Client: How does a nanobody grip a site where greasy helical side chains lie beside aromatic and charged groups on neighbouring strands? My target is a polyketide cyclase from Actinomycetota, possibly just one domain of it.

Target: MIEVVREREIEAAPAEVWDVVAAPERAPEWFAFADRVEVLDGEGVGQRQRQHGRWGKRSAEVDREITEYDAPRRYAWRHLAERLDGRPAPVFARTTRFEISLAPHGTGTLVRLRSAQEPASAVKALVMRAFGTRDVASAMDRSLDRLAALFRPA

Starting nanobody: QVQLQESGGGLVQAGGSLRVSCAASGRTSGIAVMAWFRQAPGKEREFLAAMSRSGETKYGDSVRGRFTISRDYAKNSVDLQLDGLRPEDTAVYYCAAAAADDSGSYYDTTFYWGQGTQVTVSS

Predicted structure:
Amino acid sequence: MIEVVREREIEAAPAEVWDVVAAPERAPEWFAFADRVEVLDGEGVGQRQRQHGRWGKRSAEVDREITEYDAPRRYAWRHLAERLDGRPAPVFARTTRFEISLAPHGTGTLVRLRSAQEPASAVKALVMRAFGTRDVASAMDRSLDRLAALFRPA
Amino acid sequence: QVQLQESGGGLVQAGGSLRVSCAASGRTSGIAVMAWFRQAPGKEREFLAAMSRSGETKYGDSVRGRFTISRDYAKNSVDLQLDGLRPEDTAVYYCAAAAADDSGSYYDTTFYWGQGTQVTVSS
Repeated sequence: MIEVVREREIEAAPAEVWDVVAAPERAPEWFAFADRVEVLDGEGVGQRQRQHGRWGKRSAEVDREITEYDAPRRYAWRHLAERLDGRPAPVFARTTRFEISLAPHGTGTLVRLRSAQEPASAVKALVMRAFGTRDVASAMDRSLDRLAALFRPA
Repeated sequence: QVQLQESGGGLVQAGGSLRVSCAASGRTSGIAVMAWFRQAPGKEREFLAAMSRSGETKYGDSVRGRFTISRDYAKNSVDLQLDGLRPEDTAVYYCAAAAADDSGSYYDTTFYWGQGTQVTVSS
């Protein structure tokens, strides 16, 4: 299991933060992993989505399925398929999950982002640890910074 | 590109020891992991050991406690010490490297393989 967790206090109530983080169409405003997220079908748990972004120098698509939808507290998904430049991505992880948790904290919200991956092999686990976790942590921090900026007073 | 050259294979008696070495050349700065595999005739390639750039190691179940992976920084090589050899350890031993460019994404990783070195263990 390779896990990355980042947290940030956001100056907004949980319901206000929820309206941003649980709306796929708003992902470009804050979520550094995605240039766009589109809904393919369904609602709530079981909804299928397509995330578009970049992984390294390649364009990436991730088909994902919502596994937790508990407003205004938890929004989570698992990866169904990954593509790079339109082709199936090399398999590095057997499973990948991403979780967004919101907890009241004073008059604001403690936002927690968690990525969890089960590596597909011992060699791939070492590769993922050598390269991937710092990039994921940095993207999470950028996402939380952008999220915080949406709620800052002018 | 990365080129890998194995050496140190040969014939050894059961219970003996052998050290196989893998020298990497070319764009070696991008290598994240060096690993050893083996393949006996008619069998699938078997993972033996791997070492990351930071020195983290992993071993295959069949060789636990008998084989030791180590790095020689001066030769830019990764060695596998084979101890307590048995006839069933007879195989071609392959070096592999996982390398990525400076972009930092492990999805850009390329796997390189050497040509292999024969290890034969006689009874």

Consultant: It has to cover the nonpolar surface without stranding polar groups away from water. Every structure and binding effect here is a prediction and may be mistaken. Numbering runs sequentially along each chain, without an antibody scheme, and each round is compared with the baseline, the best design so far.

Client: The first round changes the binder's CDR3: G to N at position 104 and T to V at position 109. G104 grazes target F131, and T109 rests on target V127. What happens to binding?

Consultant: It probably improves, and both mutations enter the baseline. N104 skims target F131 and D135, while V109 packs against F131. Trading a hydroxyl for a methyl plausibly suits this greasy helix, though neither mutation is tested alone.

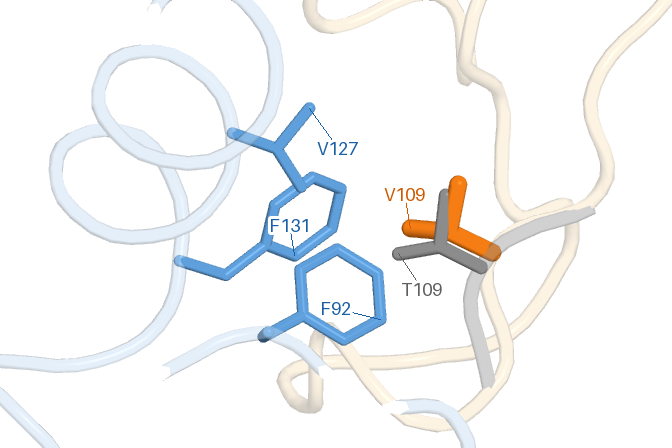
T to V at binder position 109 near target F92, V127 and F131, with the old side chain gray, the new one orange and target residues blue. These views use one predicted model apiece and draw its polar contacts as dashes; only those that persist from model to model count as bonds in the text.

Client: Next come A to S at position 35 in CDR1 and S to L at position 105 in CDR3. A35 just reaches target V123, and S105 brushes target F131 and D135. Would this variant outcompete the baseline?

Consultant: Plausibly it would, so both are kept. S35 stays marginal, but L105 lies against target W55, and binder Y107 picks up target P90. Leucine on an indole ring is an attractive explanation, though the gain belongs to the pair.

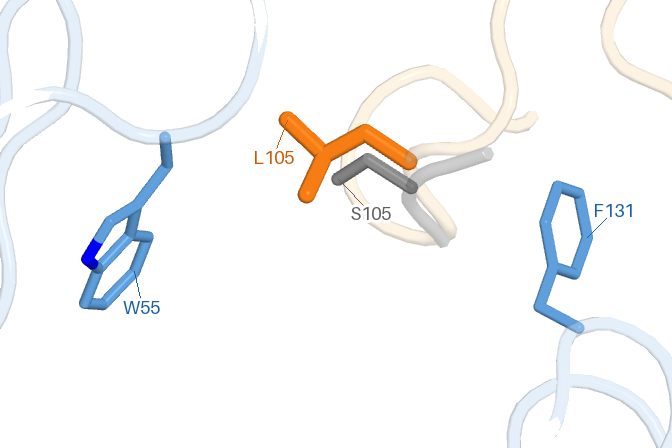
S to L at binder position 105, with target W55 and F131.

Client: Take A to G at position 100 and L to S at position 105, both in CDR3. A100 leans on target F131, L105 on target W55. Would binding be weaker?

Consultant: Yes, it is predicted to be, and the baseline stands. Both smaller residues only graze F131, and S105 leaves W55 for a light touch on target D135. Binder F111 gains target F92, but apparently cannot make up the lost nonpolar packing.

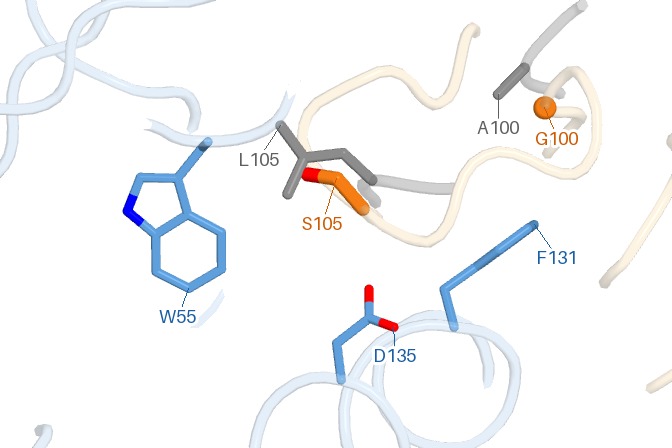
L to S at binder position 105 and A to G at 100, with target W55, F131 and D135.

Client: What happens with A to V at position 32 in CDR1, where alanine sits against target F131?

Consultant: Binding likely goes up, and V32 joins the baseline. It reaches target V127 as well as F131, and binder F111 meets target F92. This lone mutation earns the credit, perhaps by filling spare room along the helix.

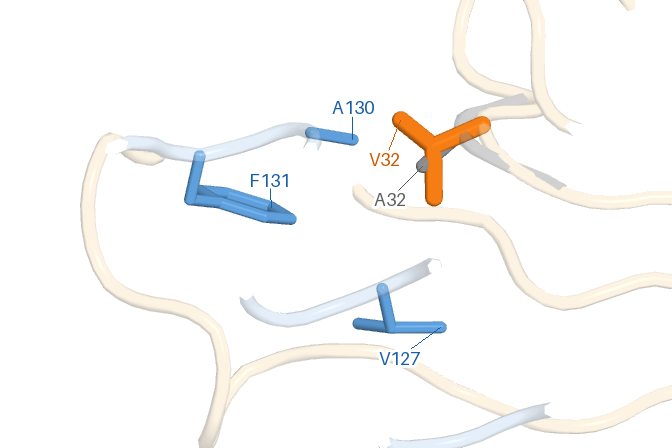
A to V at binder position 32, with target V127, A130 and F131.

Client: Consider S to T at position 52 in CDR2 and Y to W at position 106 in CDR3. S52 touches target L126. Y106 nestles among target F92, M128 and F131 and hydrogen-bonds to Q117. Is the interaction reinforced?

Consultant: No, it is likely badly undermined. T52 keeps L126, and W106 keeps the nonpolar neighbours and adds target G132. But the Q117 bond disappears, and binder V32 loses target V127. The missing hydroxyl at 106 or extra bulk at either position could be responsible.

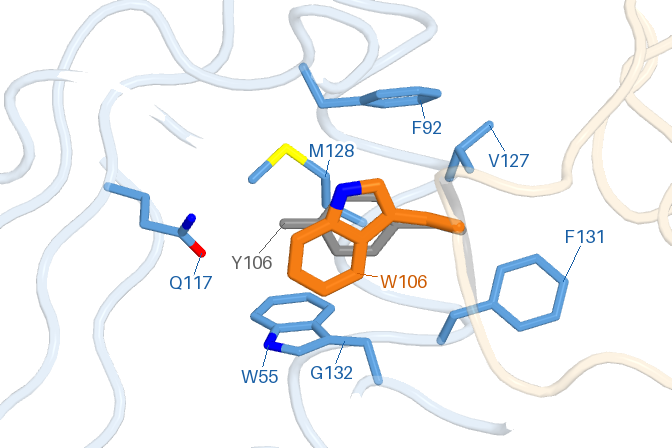
Y to W at binder position 106, with target residues including F92, Q117, M128 and F131.

Client: What does S to I at position 52 do alone, at that contact with target L126?

Consultant: Binding probably deteriorates sharply. I52 touches target L126 and A130, and binder F111 reaches target V127, yet binder V32 loses V127 and binder E56 stops packing on L126. I infer that a larger side chain here pushes its neighbours out of place, despite suiting a greasy surface.

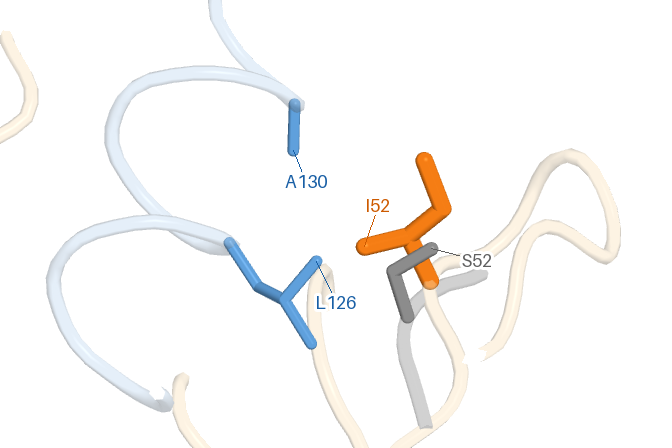
S to I at binder position 52, with target L126 and A130.

Client: Would S to K at position 52 with V to Y at position 109 beat the baseline? S52 meets target L126, and V109 now spans target V127 and F131.

Consultant: No, it would plausibly lose by a wide margin. No reliable bound arrangement emerges, so there are no new contacts to interpret. A long, charged residue at 52 or a large ring at 109 might fit poorly.

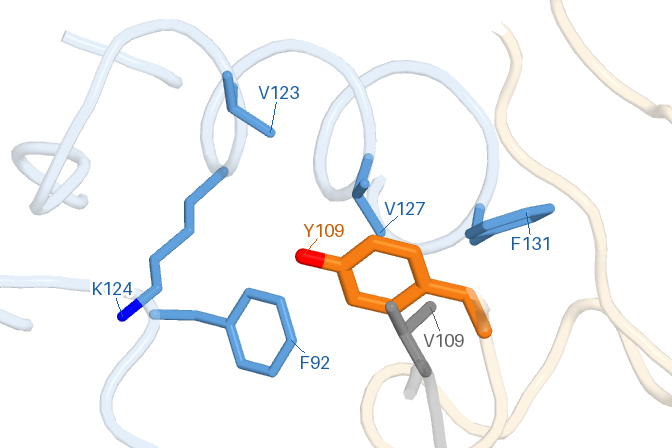
V to Y at binder position 109, with target F92, V123, K124, V127 and F131.

Client: In CDR3, take Y to F at position 107 and D to N at position 108. Y107 contacts target W55, L84, A89, P90 and F92 and hydrogen-bonds to E82. D108 forms a salt bridge with target R58. Would this bind less well?

Consultant: Yes, less well by prediction. F107 retains W55, L84 and F92 but gives up E82, A89 and P90. N108 makes a hydrogen bond to R58 in place of the salt bridge, and binder V32 loses target V127. Both mutations remove polar chemistry that matches the target, so either may contribute.

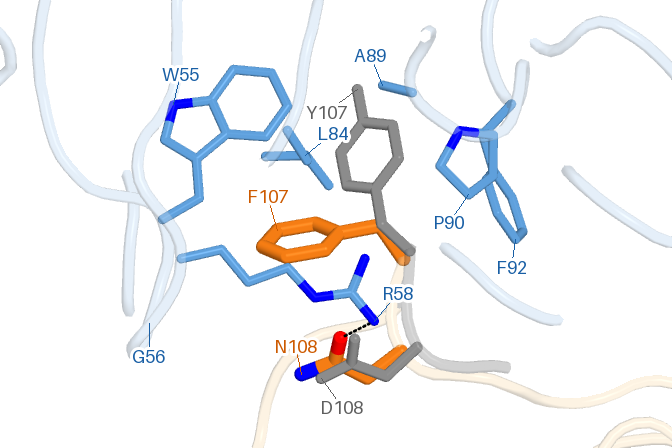
Y to F at binder position 107 and D to N at 108, with target residues including W55, R58, L84 and F92.

Client: What about L to F at position 105 and D to T at position 108, which engage target W55 and R58 respectively?

Consultant: Binding likely goes down. F105 still lies on W55, while T108 hardly reaches R58. Removing this negative charge again accompanies a decline, which points toward the salt bridge without isolating it.

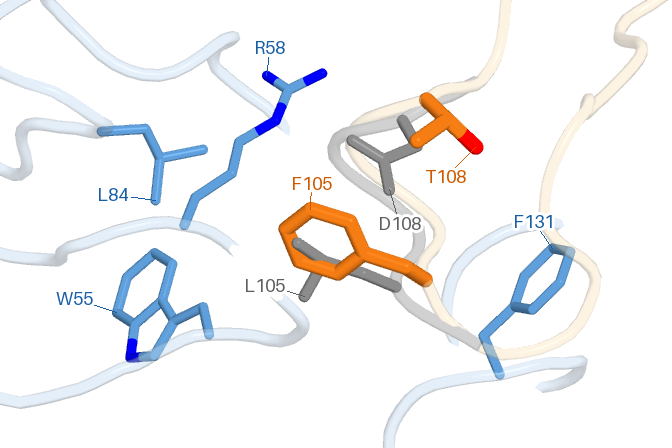
L to F at binder position 105 and D to T at 108, with target W55, R58, L84 and F131.

Client: Do V to N at position 33 in CDR1 and S to N at position 103 in CDR3 strengthen the interaction? V33 rests on target L126 and V127; S103 skims target F131.

Consultant: No, they likely weaken it greatly, and the model finds no dependable pose. An amide facing leucine and valine would give up water without gaining a polar partner. That makes position 33 my suspect, though 103 changes too.

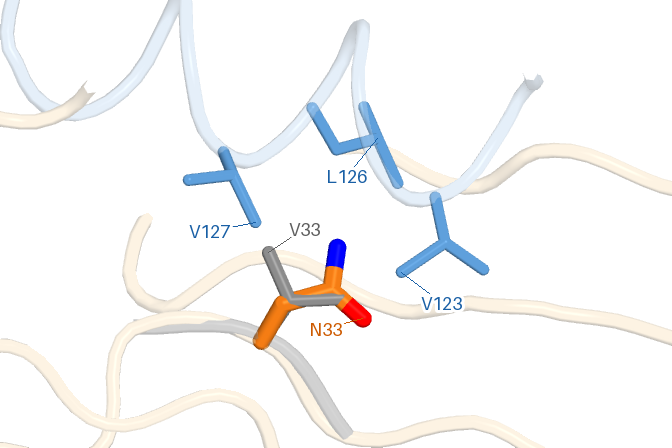
V to N at binder position 33, overlaid on the baseline's pose, with target V123, L126 and V127.

Client: What follows from Y to L at position 106, where tyrosine packs among target F92, M128 and F131 and bonds to Q117?

Consultant: Binding probably deteriorates. L106 keeps the nonpolar partners and adds target V127, but cannot bond to Q117. Binder L105 also loses target W55, and Y107 loses target A89. Tyrosine's ring and hydroxyl may both anchor the loop and position its neighbours.

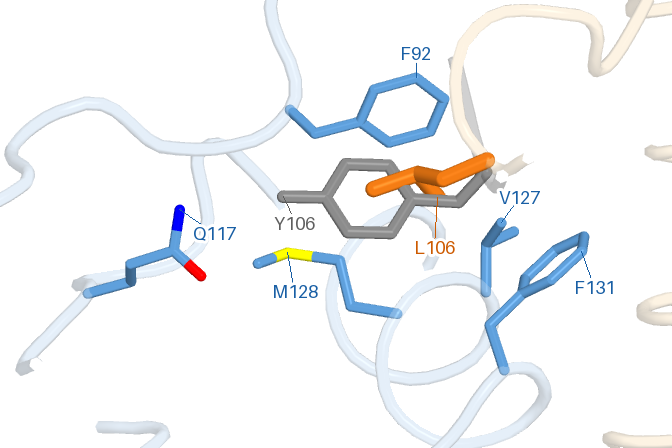
Y to L at binder position 106, with target F92, Q117, V127, M128 and F131.

Client: Would V to G at position 33, facing target L126 and V127, outcompete the baseline?

Consultant: No, it would plausibly fall far behind. G33 holds no stable contact, although binder F111 gains target V123. This single mutation suggests that valine's nonpolar bulk matters, though glycine may also loosen the loop.

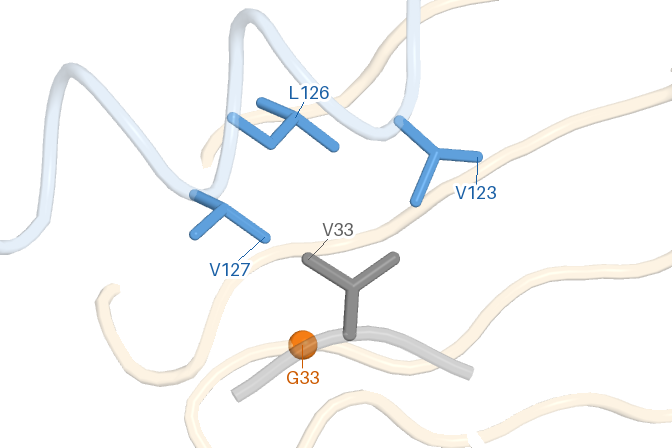
V to G at binder position 33, with target V123, L126 and V127.

Client: Now K to R at position 58 in CDR2 and Y to E at position 106. Binder K58 lies along target A122 and L126; Y106 has its nonpolar pocket and its bond to target Q117. Would binding suffer?

Consultant: Yes, severely, according to the prediction, and no trustworthy pose remains. Arginine is a conservative replacement, whereas glutamate would bring a charge among target F92, M128 and F131. The latter seems the likelier cause.

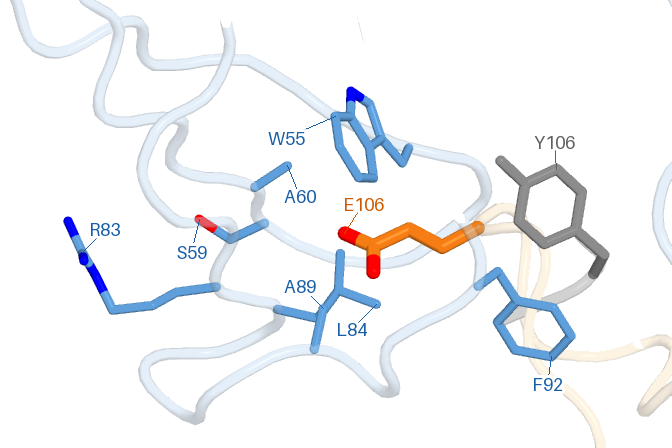
Y to E at binder position 106, overlaid on the baseline's pose, with target residues including W55, L84, A89 and F92.

Client: What happens with A to G at position 100 and Y to N at position 107? A100 now only brushes target F131, while Y107 spreads over target W55, L84, A89, P90 and F92 and bonds to E82.

Consultant: Binding likely drops steeply. G100 still brushes F131, but N107 retains just W55 and L84. Losing the broad ring and the E82 bond is a reasonable explanation, although glycine could add a cost.

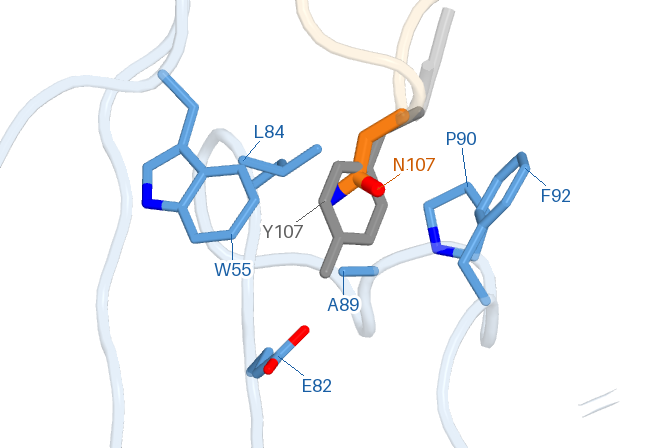
Y to N at binder position 107, with target W55, E82, L84, A89, P90 and F92.

Client: In CDR2, take S to W at position 52 and E to Y at position 56. Both touch target L126, and E56 also packs and forms a salt bridge with target R129. Is the interaction reinforced?

Consultant: No, likely much undermined. W52 contacts target L126 and A130 and hydrogen-bonds to the L126 backbone, but Y56 finds no lasting partner. Binder V32 and V33 both lose target V127, and the framework contacts shift. Crowding, the lost salt bridge or both may outweigh the new bond.

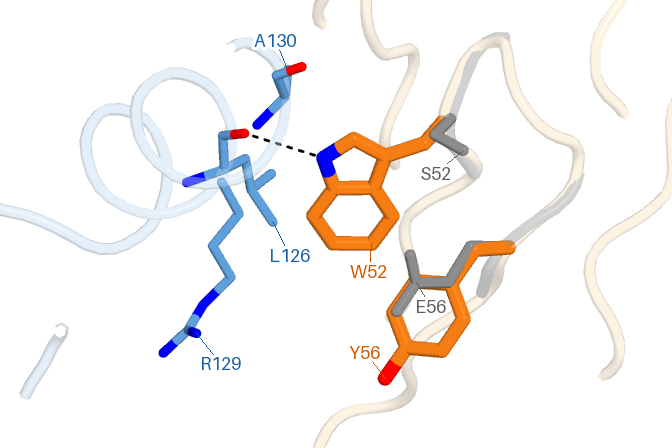
S to W at binder position 52 and E to Y at 56, with the baseline overlaid on the new pose, near target L126, R129 and A130.

Client: How does binding respond to K to R at position 58 and S to F at position 103? Binder K58 contacts target A122 and L126, and S103 grazes target F131.

Consultant: It probably stays level, so the baseline is retained. Binder R58 keeps those contacts but sits near the like charge of target R129. F103 packs on F131 and binder F111 gains target K124, while V32 loses F131. Gains and losses may cancel. Arginine's apparent tolerance here adds to the suspicion of the earlier glutamate at 106.

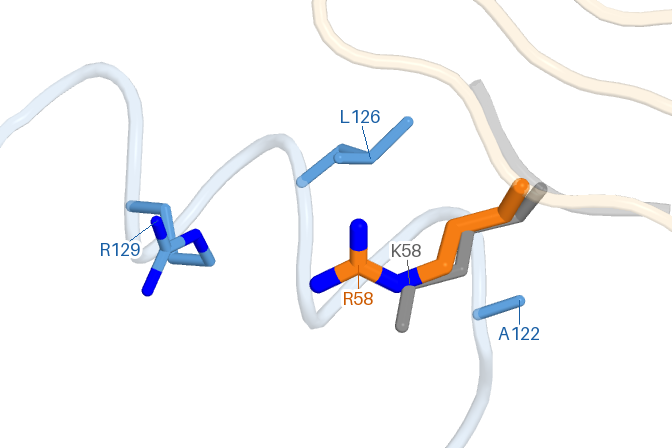
K to R at binder position 58, with target A122, L126 and R129.

Client: Would K to I at position 58 with A to K at position 100 outcompete the baseline? The old residues lie on target A122 and L126 and lightly against target F131, respectively.

Consultant: Plausibly not; they look evenly matched, and neither mutation is kept. I58 preserves the packing, and K100 lies on F131. Binder V32 loses target V127 and F131, and S52 loses L126, so the contacts don't readily explain the tie. Position 58 may need its carbon chain more than its charge.

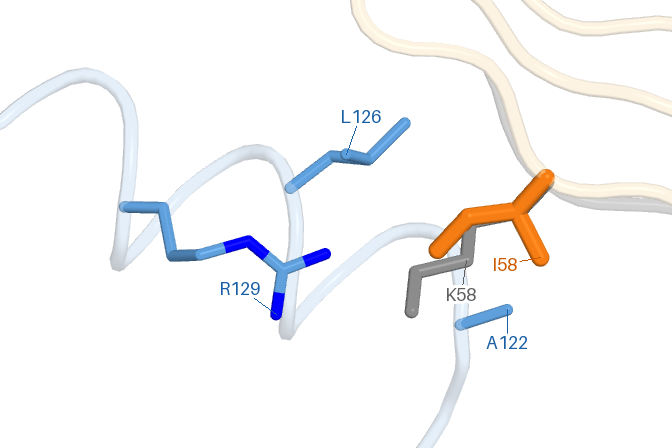
K to I at binder position 58, with target A122, L126 and R129.

Client: Would N to R at position 104, which skims target F131 and D135, bind less well?

Consultant: No, it is expected to bind about as well, and N104 stays. R104 only grazes the same residues, with no salt bridge to D135. This position probably lies too far toward the edge to matter much.

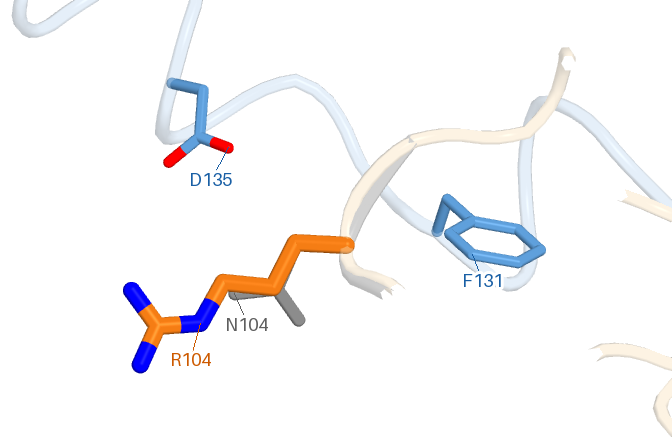
N to R at binder position 104, with target F131 and D135.

Client: Which design is best overall?

Consultant: The baseline from round four, predicted to bind far better than the start, with a confidently modelled interface. It carries A to V at position 32, A to S at 35, G to N at 104, S to L at 105 and T to V at 109.

Final nanobody: QVQLQESGGGLVQAGGSLRVSCAASGRTSGIVVMSWFRQAPGKEREFLAAMSRSGETKYGDSVRGRFTISRDYAKNSVDLQLDGLRPEDTAVYYCAAAAADDSNLYYDVTFYWGQGTQVTVSS

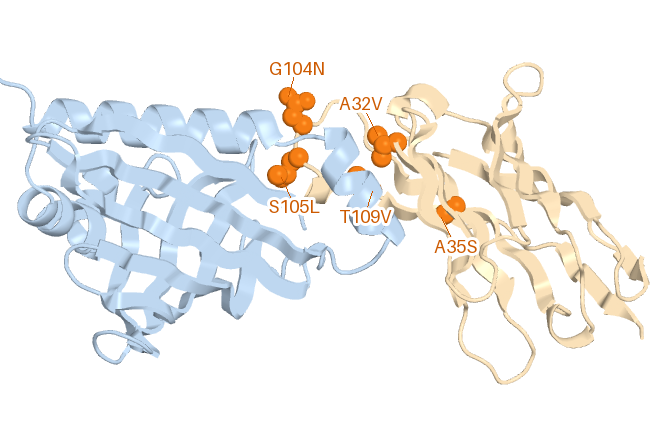
The whole final complex, with the target pale blue, the binder pale orange and side chains that differ from the start as orange spheres.

Client: What does this target want from a binder?

Consultant: The predictions favor compact nonpolar side chains along the target helix: binder V32, V33 and V109 covering L126, V127 and F131, with framework F37 and F47 around A122 and V123. They favor tyrosine at binder positions 106 and 107, whose rings pack around target F92 while hydrogen-bonding to Q117 and E82, and leucine at 105 against target W55. Acidic residues at binder 56 and 108 appear worth keeping for target R129 and R58, although that evidence comes from paired mutations. Binder positions 58 and 104 look more forgiving. Avoid enlarging S52, stripping or polarizing V33, or replacing either tyrosine, and judge each added contact by what its neighbours lose.